The binder covers a patch of the bacterial [ribosomal protein bS18]-alanine N-acetyltransferase made of an exposed β-strand, the loop that follows it, and a helix on either side. One binder strand pairs with the target's strand, while a binder helix lies alongside.

The target sequence: MTEADLVDLVLAEEEKPAWTAAQFAEELYHPYAWQFVACHGETSRFAGYICCRSVVGEGEILKFSVIRDFRGQGVGRLLLQSALQRMAEEGASRCYLEVRDSNDIARDLYEKFGFRQIGYRRDYYSSPREAAVVYKLNIAKGGKAK

The starting design, a 63-residue minibinder: MLIEEFLRELIAEVSGLSPEEIERELEEFRRQYRPDEPIVIVEKRVVEVDGRPRLVPEVVPLR

Predicted structure:
Amino acid sequence: MTEADLVDLVLAEEEKPAWTAAQFAEELYHPYAWQFVACHGETSRFAGYICCRSVVGEGEILKFSVIRDFRGQGVGRLLLQSALQRMAEEGASRCYLEVRDSNDIARDLYEKFGFRQIGYRRDYYSSPREAAVVYKLNIAKGGKAK
Amino acid sequence: MLIEEFLRELIAEVSGLSPEEIERELEEFRRQYRPDEPIVIVEKRVVEVDGRPRLVPEVVPLR
Repeated sequence: MTEADLVDLVLAEEEKPAWTAAQFAEELYHPYAWQFVACHGETSRFAGYICCRSVVGEGEILKFSVIRDFRGQGVGRLLLQSALQRMAEEGASRCYLEVRDSNDIARDLYEKFGFRQIGYRRDYYSSPREAAVVYKLNIAKGGKAK
Repeated sequence: MLIEEFLRELIAEVSGLSPEEIERELEEFRRQYRPDEPIVIVEKRVVEVDGRPRLVPEVVPLR
């Protein structure tokens, strides 16, 4: 499995059948929240999304998903790179996220991007109840990992 | 789902705009759209216009 395949597989695994418009809107009402959506250029099909917050000094990835039909096309990598660049443009030097402890594929992806585990939160997720691993990435100028 | 179908639903949810106003926002989006790019990134944010929330979808230029 190539790195691009791994990225798309992990992201698709975290996506449930499409969020409603209300769910996407709810995330946009958080302070300093913003979202990127990817679509396939020629067909205009929705391909994935990333939901973030950023303030001076730090950014946070709240949700990140790629539609299964767009596996192996670099959607996830482009979304993440674009988000980190936007965080850097807004003055962030660090990015944080949480991921289910059992999600070994996503954890491997984030670690390959340069995220490092910095914490662990018991009983963070529900349905099923599960711990979260907390990751941090240092953001270089231009939105790349340091 | 097509990106315009998604955006139409989201704008309606956030902004409470009339169908005519929503179509105007989508026309502006279409002018920005880059169908020759393999993947197009669209930024979504809520802004305040005359004290009311409004969603403005914008194509993010890729470097």

All structures here are model-generated, and every effect on binding is predicted from them, not measured. Each mutant is compared with the parent sequence, meaning the best design so far. Substitutions always refer to the binder.

If P38H/I39R is introduced, the predicted verdict for binding is a large impairment. In the parent sequence, P38 forms a backbone hydrogen bond with target G41, and I39 rests against target V75 and L78. The mutant cannot be placed reliably. Arginine plausibly suits that nonpolar patch poorly, though losing the rigid proline may also matter.

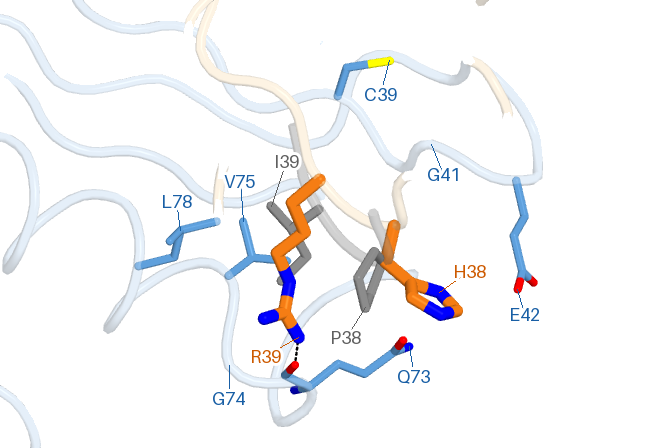
P38H/I39R near target G41, V75 and L78, with old side chains in gray, new ones in orange and target residues in blue. In every panel, a dashed line is a polar contact in that particular model; the text goes by what most predictions agree on, which may be fewer bonds.

The binder carrying I3L/Y33F/E43F/P53K is predicted to outperform the parent sequence. F43 trades a salt bridge with target R86 for packing against W34, F36 and R86. F33 stays against target C39, G41 and S44 without the tyrosine's hydrogen bonds. L3 keeps its contact with target C39 and its backbone bond to S44, and K53 lies more fully against target Y29. Binder M1 also gains contacts with target E15 and K16, and binder F6 with P17. Added packing may outweigh the lost polar bonds, but no single substitution can be credited. This becomes the parent sequence.

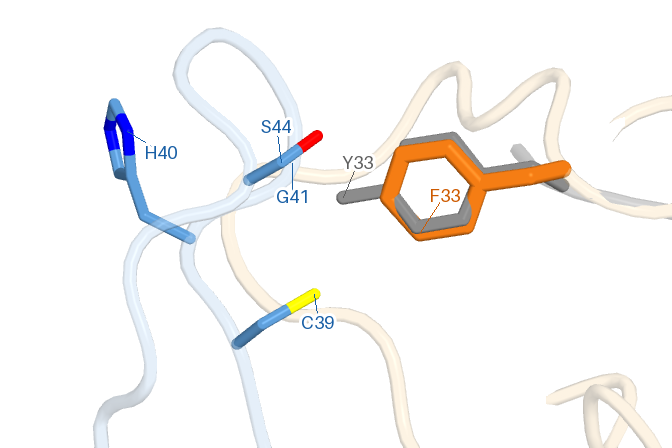
Y33F beside target C39, H40, G41 and S44.

In the F6L/E9Q/E13N/P35G mutant, the predicted hold on the target is much weaker. Binder F6 normally sits among target P17, F24, V37 and F46, and binder E13 lies against A21, A22 and A25; E9 and P35 only graze the target. No dependable arrangement emerges for the mutant. A leucine may fill the ring's hydrophobic site poorly, but the other substitutions confound that reading.

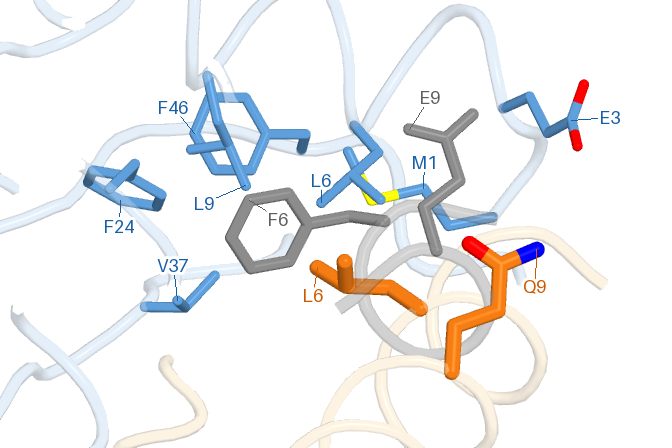
F6L and E9Q, with target residues including F24, V37 and F46.

With L2A/I39V/L62R, binding is expected to suffer greatly. These substitutions shorten the side chains facing target R45 and the V75/L78 pair, and put a charge near target L78 and S82. The mutant's position is uncertain, so the cause is too. Valine may simply reach the nonpolar patch less well than isoleucine.

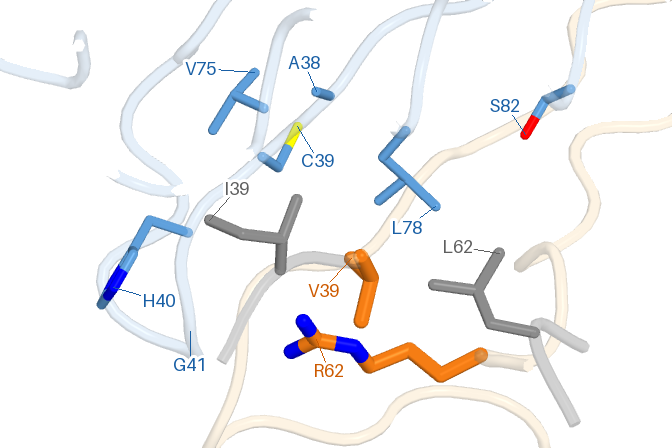
I39V and L62R near target V75, L78 and S82.

Carrying E9S/L10P/I41F/K53N, the binder falls far below the parent sequence in predicted binding, and has no well-defined placement. L10 normally meets target F24 and A25, and proline there would be expected to disrupt the binder's helix. I41 fits among target F36, A38, L78 and L79, where a ring may be too bulky. Either could be enough, and the lysine lying against target Y29 is replaced as well.

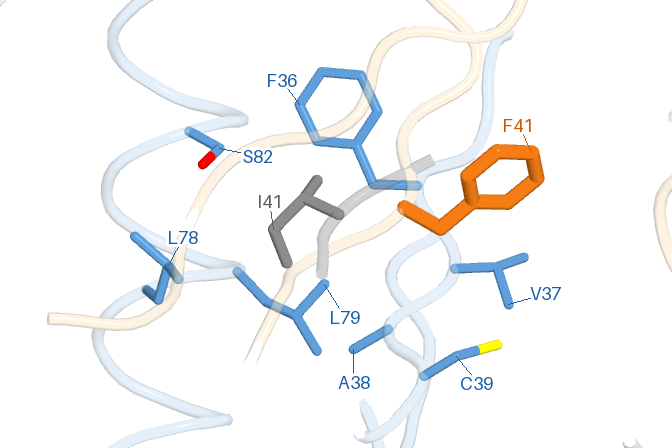
I41F among target F36, A38, L78 and L79.

In the M1F/L3K/L10K/K44Y mutant, the modelled grip is far weaker. Lysines replace the leucines that cover target C39, F24 and A25, and charges are costly to bury against such surfaces. Aromatic rings also replace the side chains beside target K16 and beside Q35 and V37. Without a trustworthy model of the complex, these effects cannot be separated.

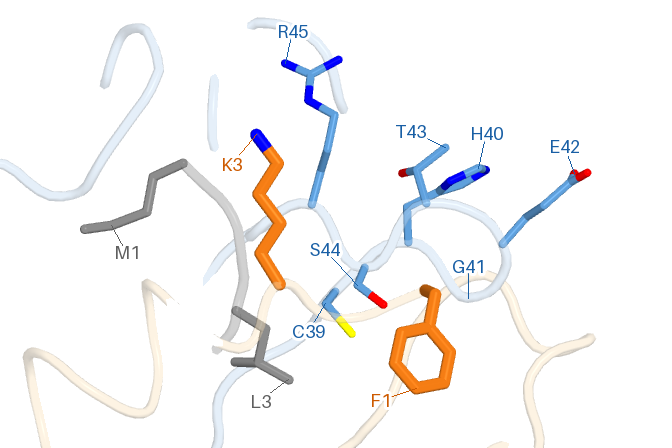
M1F and L3K, laid onto the parent's pose, near target C39, S44 and R45.

If F6H/L10V/K53S is introduced, the prediction is a severe impairment, with no settled binding position. Histidine is more polar than the phenylalanine it replaces beside target F24, V37 and F46. Valine is shorter than leucine and less favorable in a helix, so both substitutions may loosen the same hydrophobic cluster. Serine also lacks lysine's reach toward target Y29.

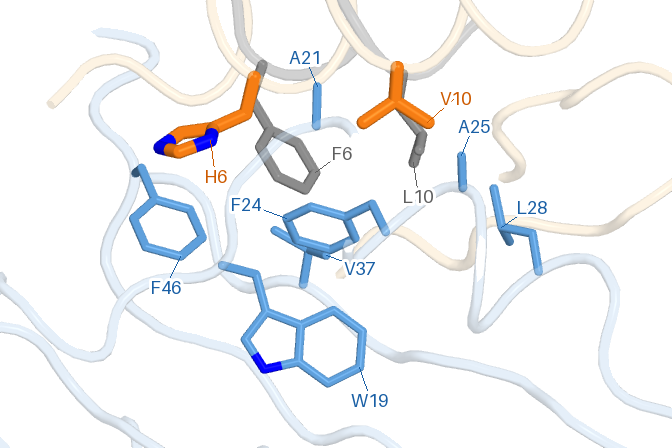
F6H and L10V near target F24, A25, V37 and F46.

The binder with L2A/F6H is predicted to underperform the parent sequence by a wide margin, again without a credible placement. Binder L10 is intact here, so the loss comes from trimming the leucine beside target R45, putting histidine into the hydrophobic site, or both.

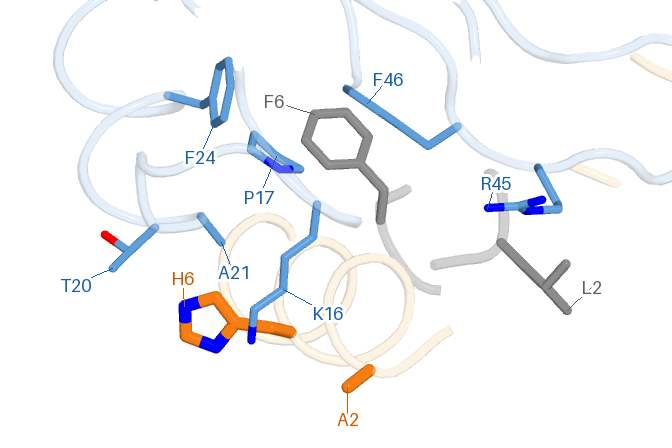
L2A and F6H, laid onto the parent's pose, near target P17, F24, R45 and F46.

In the K44L/V49E mutant, the predicted hold is stronger. L44 keeps the backbone bond to target Q35 and the packing against Q35 and V37, giving up the lysine's additional hydrogen bond. Leucine plausibly suits the neighboring valine better. However, position 49 makes no steady target contact before or after, and binder R45 loses a salt bridge with target E90, so the contacts do not fully explain the gain. Both substitutions enter the parent sequence.

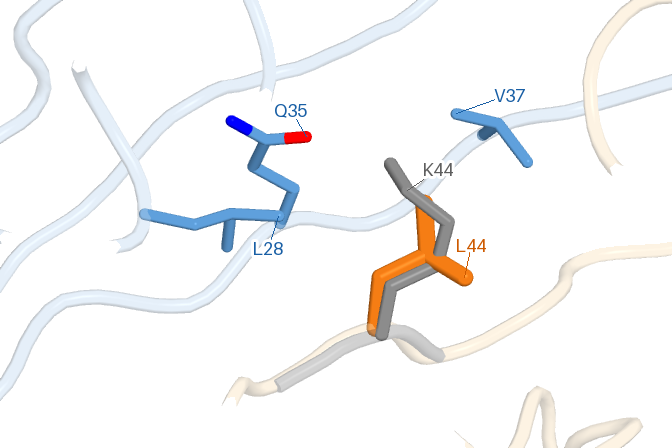
K44L beside target L28, Q35 and V37.

Introducing L2Y/F6M/P35T/V46L impairs predicted binding. M6 still meets target F24, V37 and F46, but touches W19 instead of P17. Y2 adds target T43 to its contact with R45, while positions 35 and 46 keep their partners. Binder M1 loses target E15 and K16, and binder V42 no longer rests on V37. Flexible methionine may hold this region less precisely than a ring.

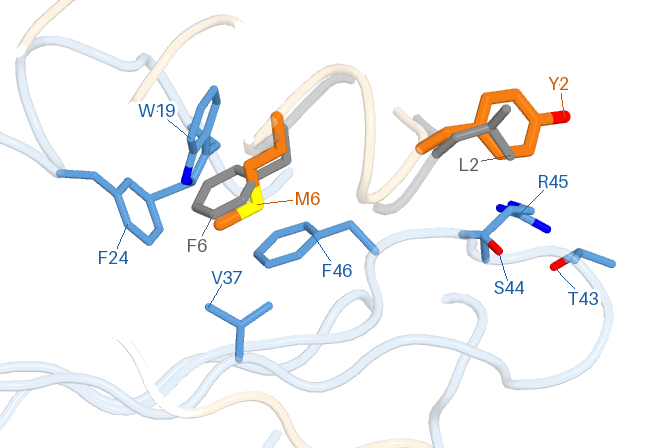
F6M and L2Y with target W19, F24, V37, T43, R45 and F46.

The V40Y/I41Y/V46F/V60F binder is computed to bind far less well than the parent sequence. Y40 adds packing with target C39 and G41, Y41 adds hydrogen bonds to the backbone of target V75 and L79, and both phenylalanines keep their predecessors' partners. Yet binder F33 loses target C39 and G41, and binder F6 loses P17. The larger rings seem to displace existing contacts, a reminder that new interactions need not improve the overall fit.

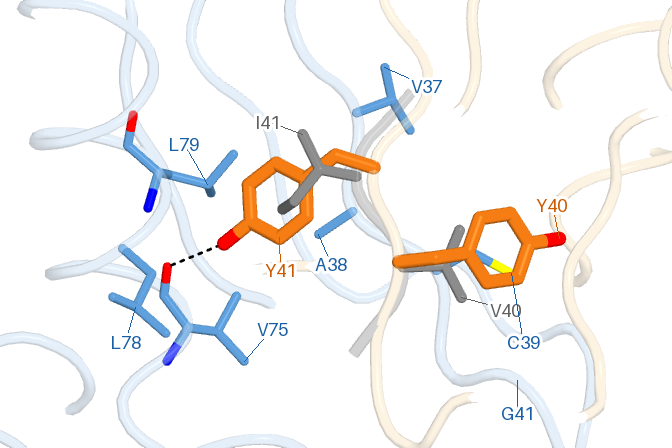
V40Y and I41Y near target A38, C39, G41, V75, L78 and L79.

In the L2A/P57F/E58R mutant, the hold on the target is expected to be stronger. A2 gives up target R45 and only brushes S44, F57 has no lasting target contact, and R58 brings a like charge near target R86. The one visible gain is binder L62 settling against target L78, so the contacts explain little. Since L2A is tolerated here, F6H becomes the likelier cause of the L2A/F6H loss. All three substitutions are carried forward.

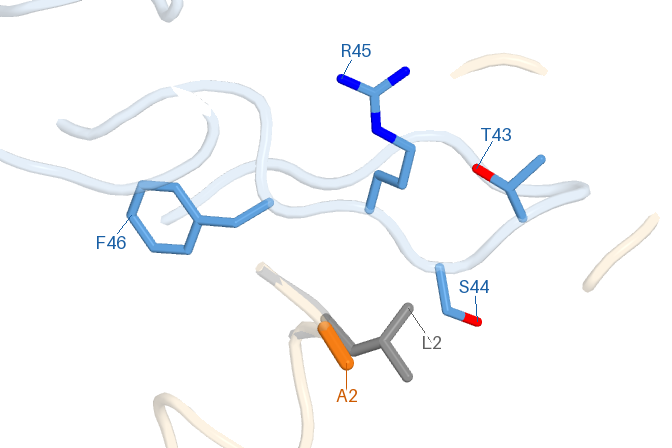
L2A near target T43, S44, R45 and F46.

If F6W/F43M/L55F is introduced, the predicted result is a large impairment. W6 keeps target F24, V37 and F46 but loses P17, and binder M1 leaves target K16. M43 retains target F36 without reaching W34 or R86. F55 gains packing with target L28, and binder L10 and V14 add contacts along the same target helix, but these apparently do not compensate. Tryptophan may be too large for its site, and methionine too narrow.

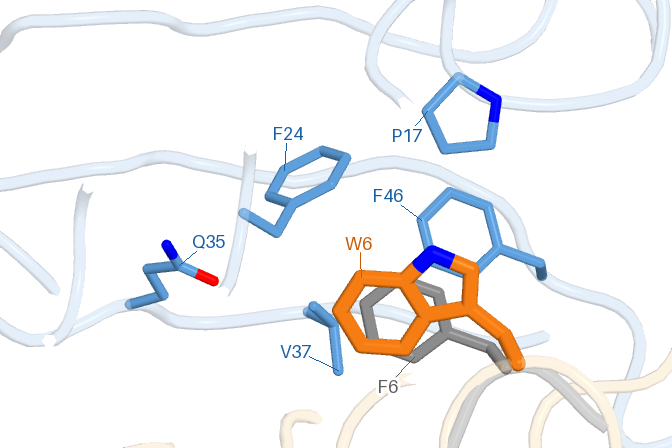
F6W among target P17, F24, V37 and F46.

The binder carrying P38I/V42T/L62M trails the parent sequence badly in predicted binding and cannot be positioned with confidence. P38 and V42 normally make backbone bonds to target G41 and V37, and L62 touches target L78. Threonine resembles valine in shape but brings a hydroxyl to the nonpolar contact with V37. Removing the proline may also loosen the approach to the binder's strand.

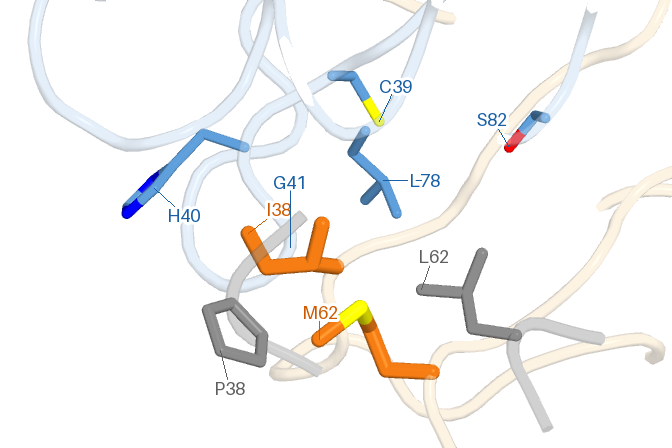
P38I and L62M, laid onto the parent's pose, near target G41, L78 and S82.

In the L44Q/R58Q mutant, the predicted hold is much weaker, and no reliable complex forms in the model. Q58 removes a like charge near target R86, which on its own might seem helpful. Suspicion therefore falls on Q44, a polar replacement for the leucine against target Q35 and V37. This fits the earlier gain with K44L, although neither mutant isolates that position.

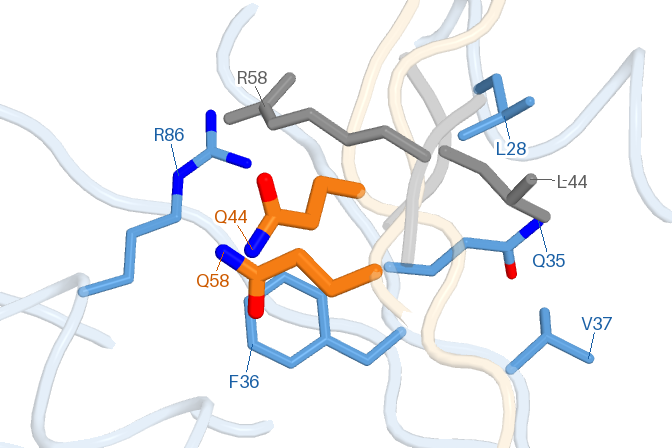
L44Q and R58Q with target Q35, V37 and R86.

With M1H/V14F/L55V, the predicted verdict is a large impairment. H1 hydrogen-bonds to target S44, abandoning methionine's contacts with E15, K16 and F46. F14 leans on target L28 and Y29, while V55 loses its slight touch on L28. Despite some new contacts elsewhere, binder L3 loses its backbone bond to target S44, and binder F6 loses P17 and V37. The binder's helix appears to shift away from its earlier seat.

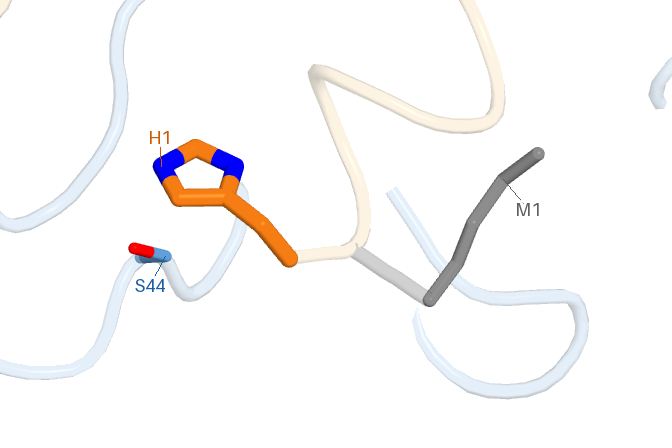
M1H beside target S44, with the old binder laid onto the new pose.

The best design overall combines I3L/Y33F/E43F/P53K, K44L/V49E and L2A/P57F/E58R. It is predicted to bind far better than the starting design, and its interface is modelled with confidence.

Its sequence: MALEEFLRELIAEVSGLSPEEIERELEEFRRQFRPDEPIVIVFLRVVEEDGRKRLVFRVVPLR

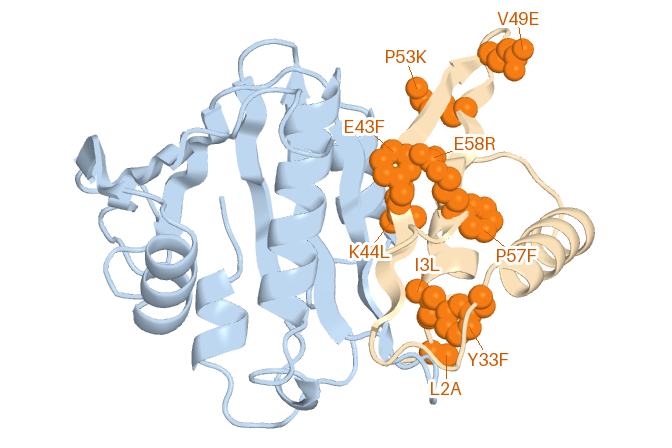
The final complex, with the target in pale blue, the binder in pale orange and side chains that differ from the start as orange spheres.

The predictions favor a binder that pairs its backbone with target Q35, V37, C39 and G41 and covers the surrounding surface with closely fitted nonpolar side chains. Along the binder's strand, that means isoleucine at 39 against target V75 and L78, isoleucine at 41 among F36, A38, L78 and L79, and valine at 40 and 42, all preceded by proline at 38. Phenylalanine at 43 spans target W34, F36 and R86, and leucine at 44 covers Q35 and V37.

On the helix side, they favor phenylalanine at 6 among target P17, F24, V37 and F46, leucine at 10 against F24 and A25, and methionine at 1 beside K16. Binder L3 and F33 cover target C39, while binder position 2 can be small.

Because substitutions always come in groups, these preferences remain inferences. Still, the predictions argue against polar or charged groups at the nonpolar contacts, proline within the helix, extra aromatic bulk at 40 and 41, and any of the tested replacements for F6.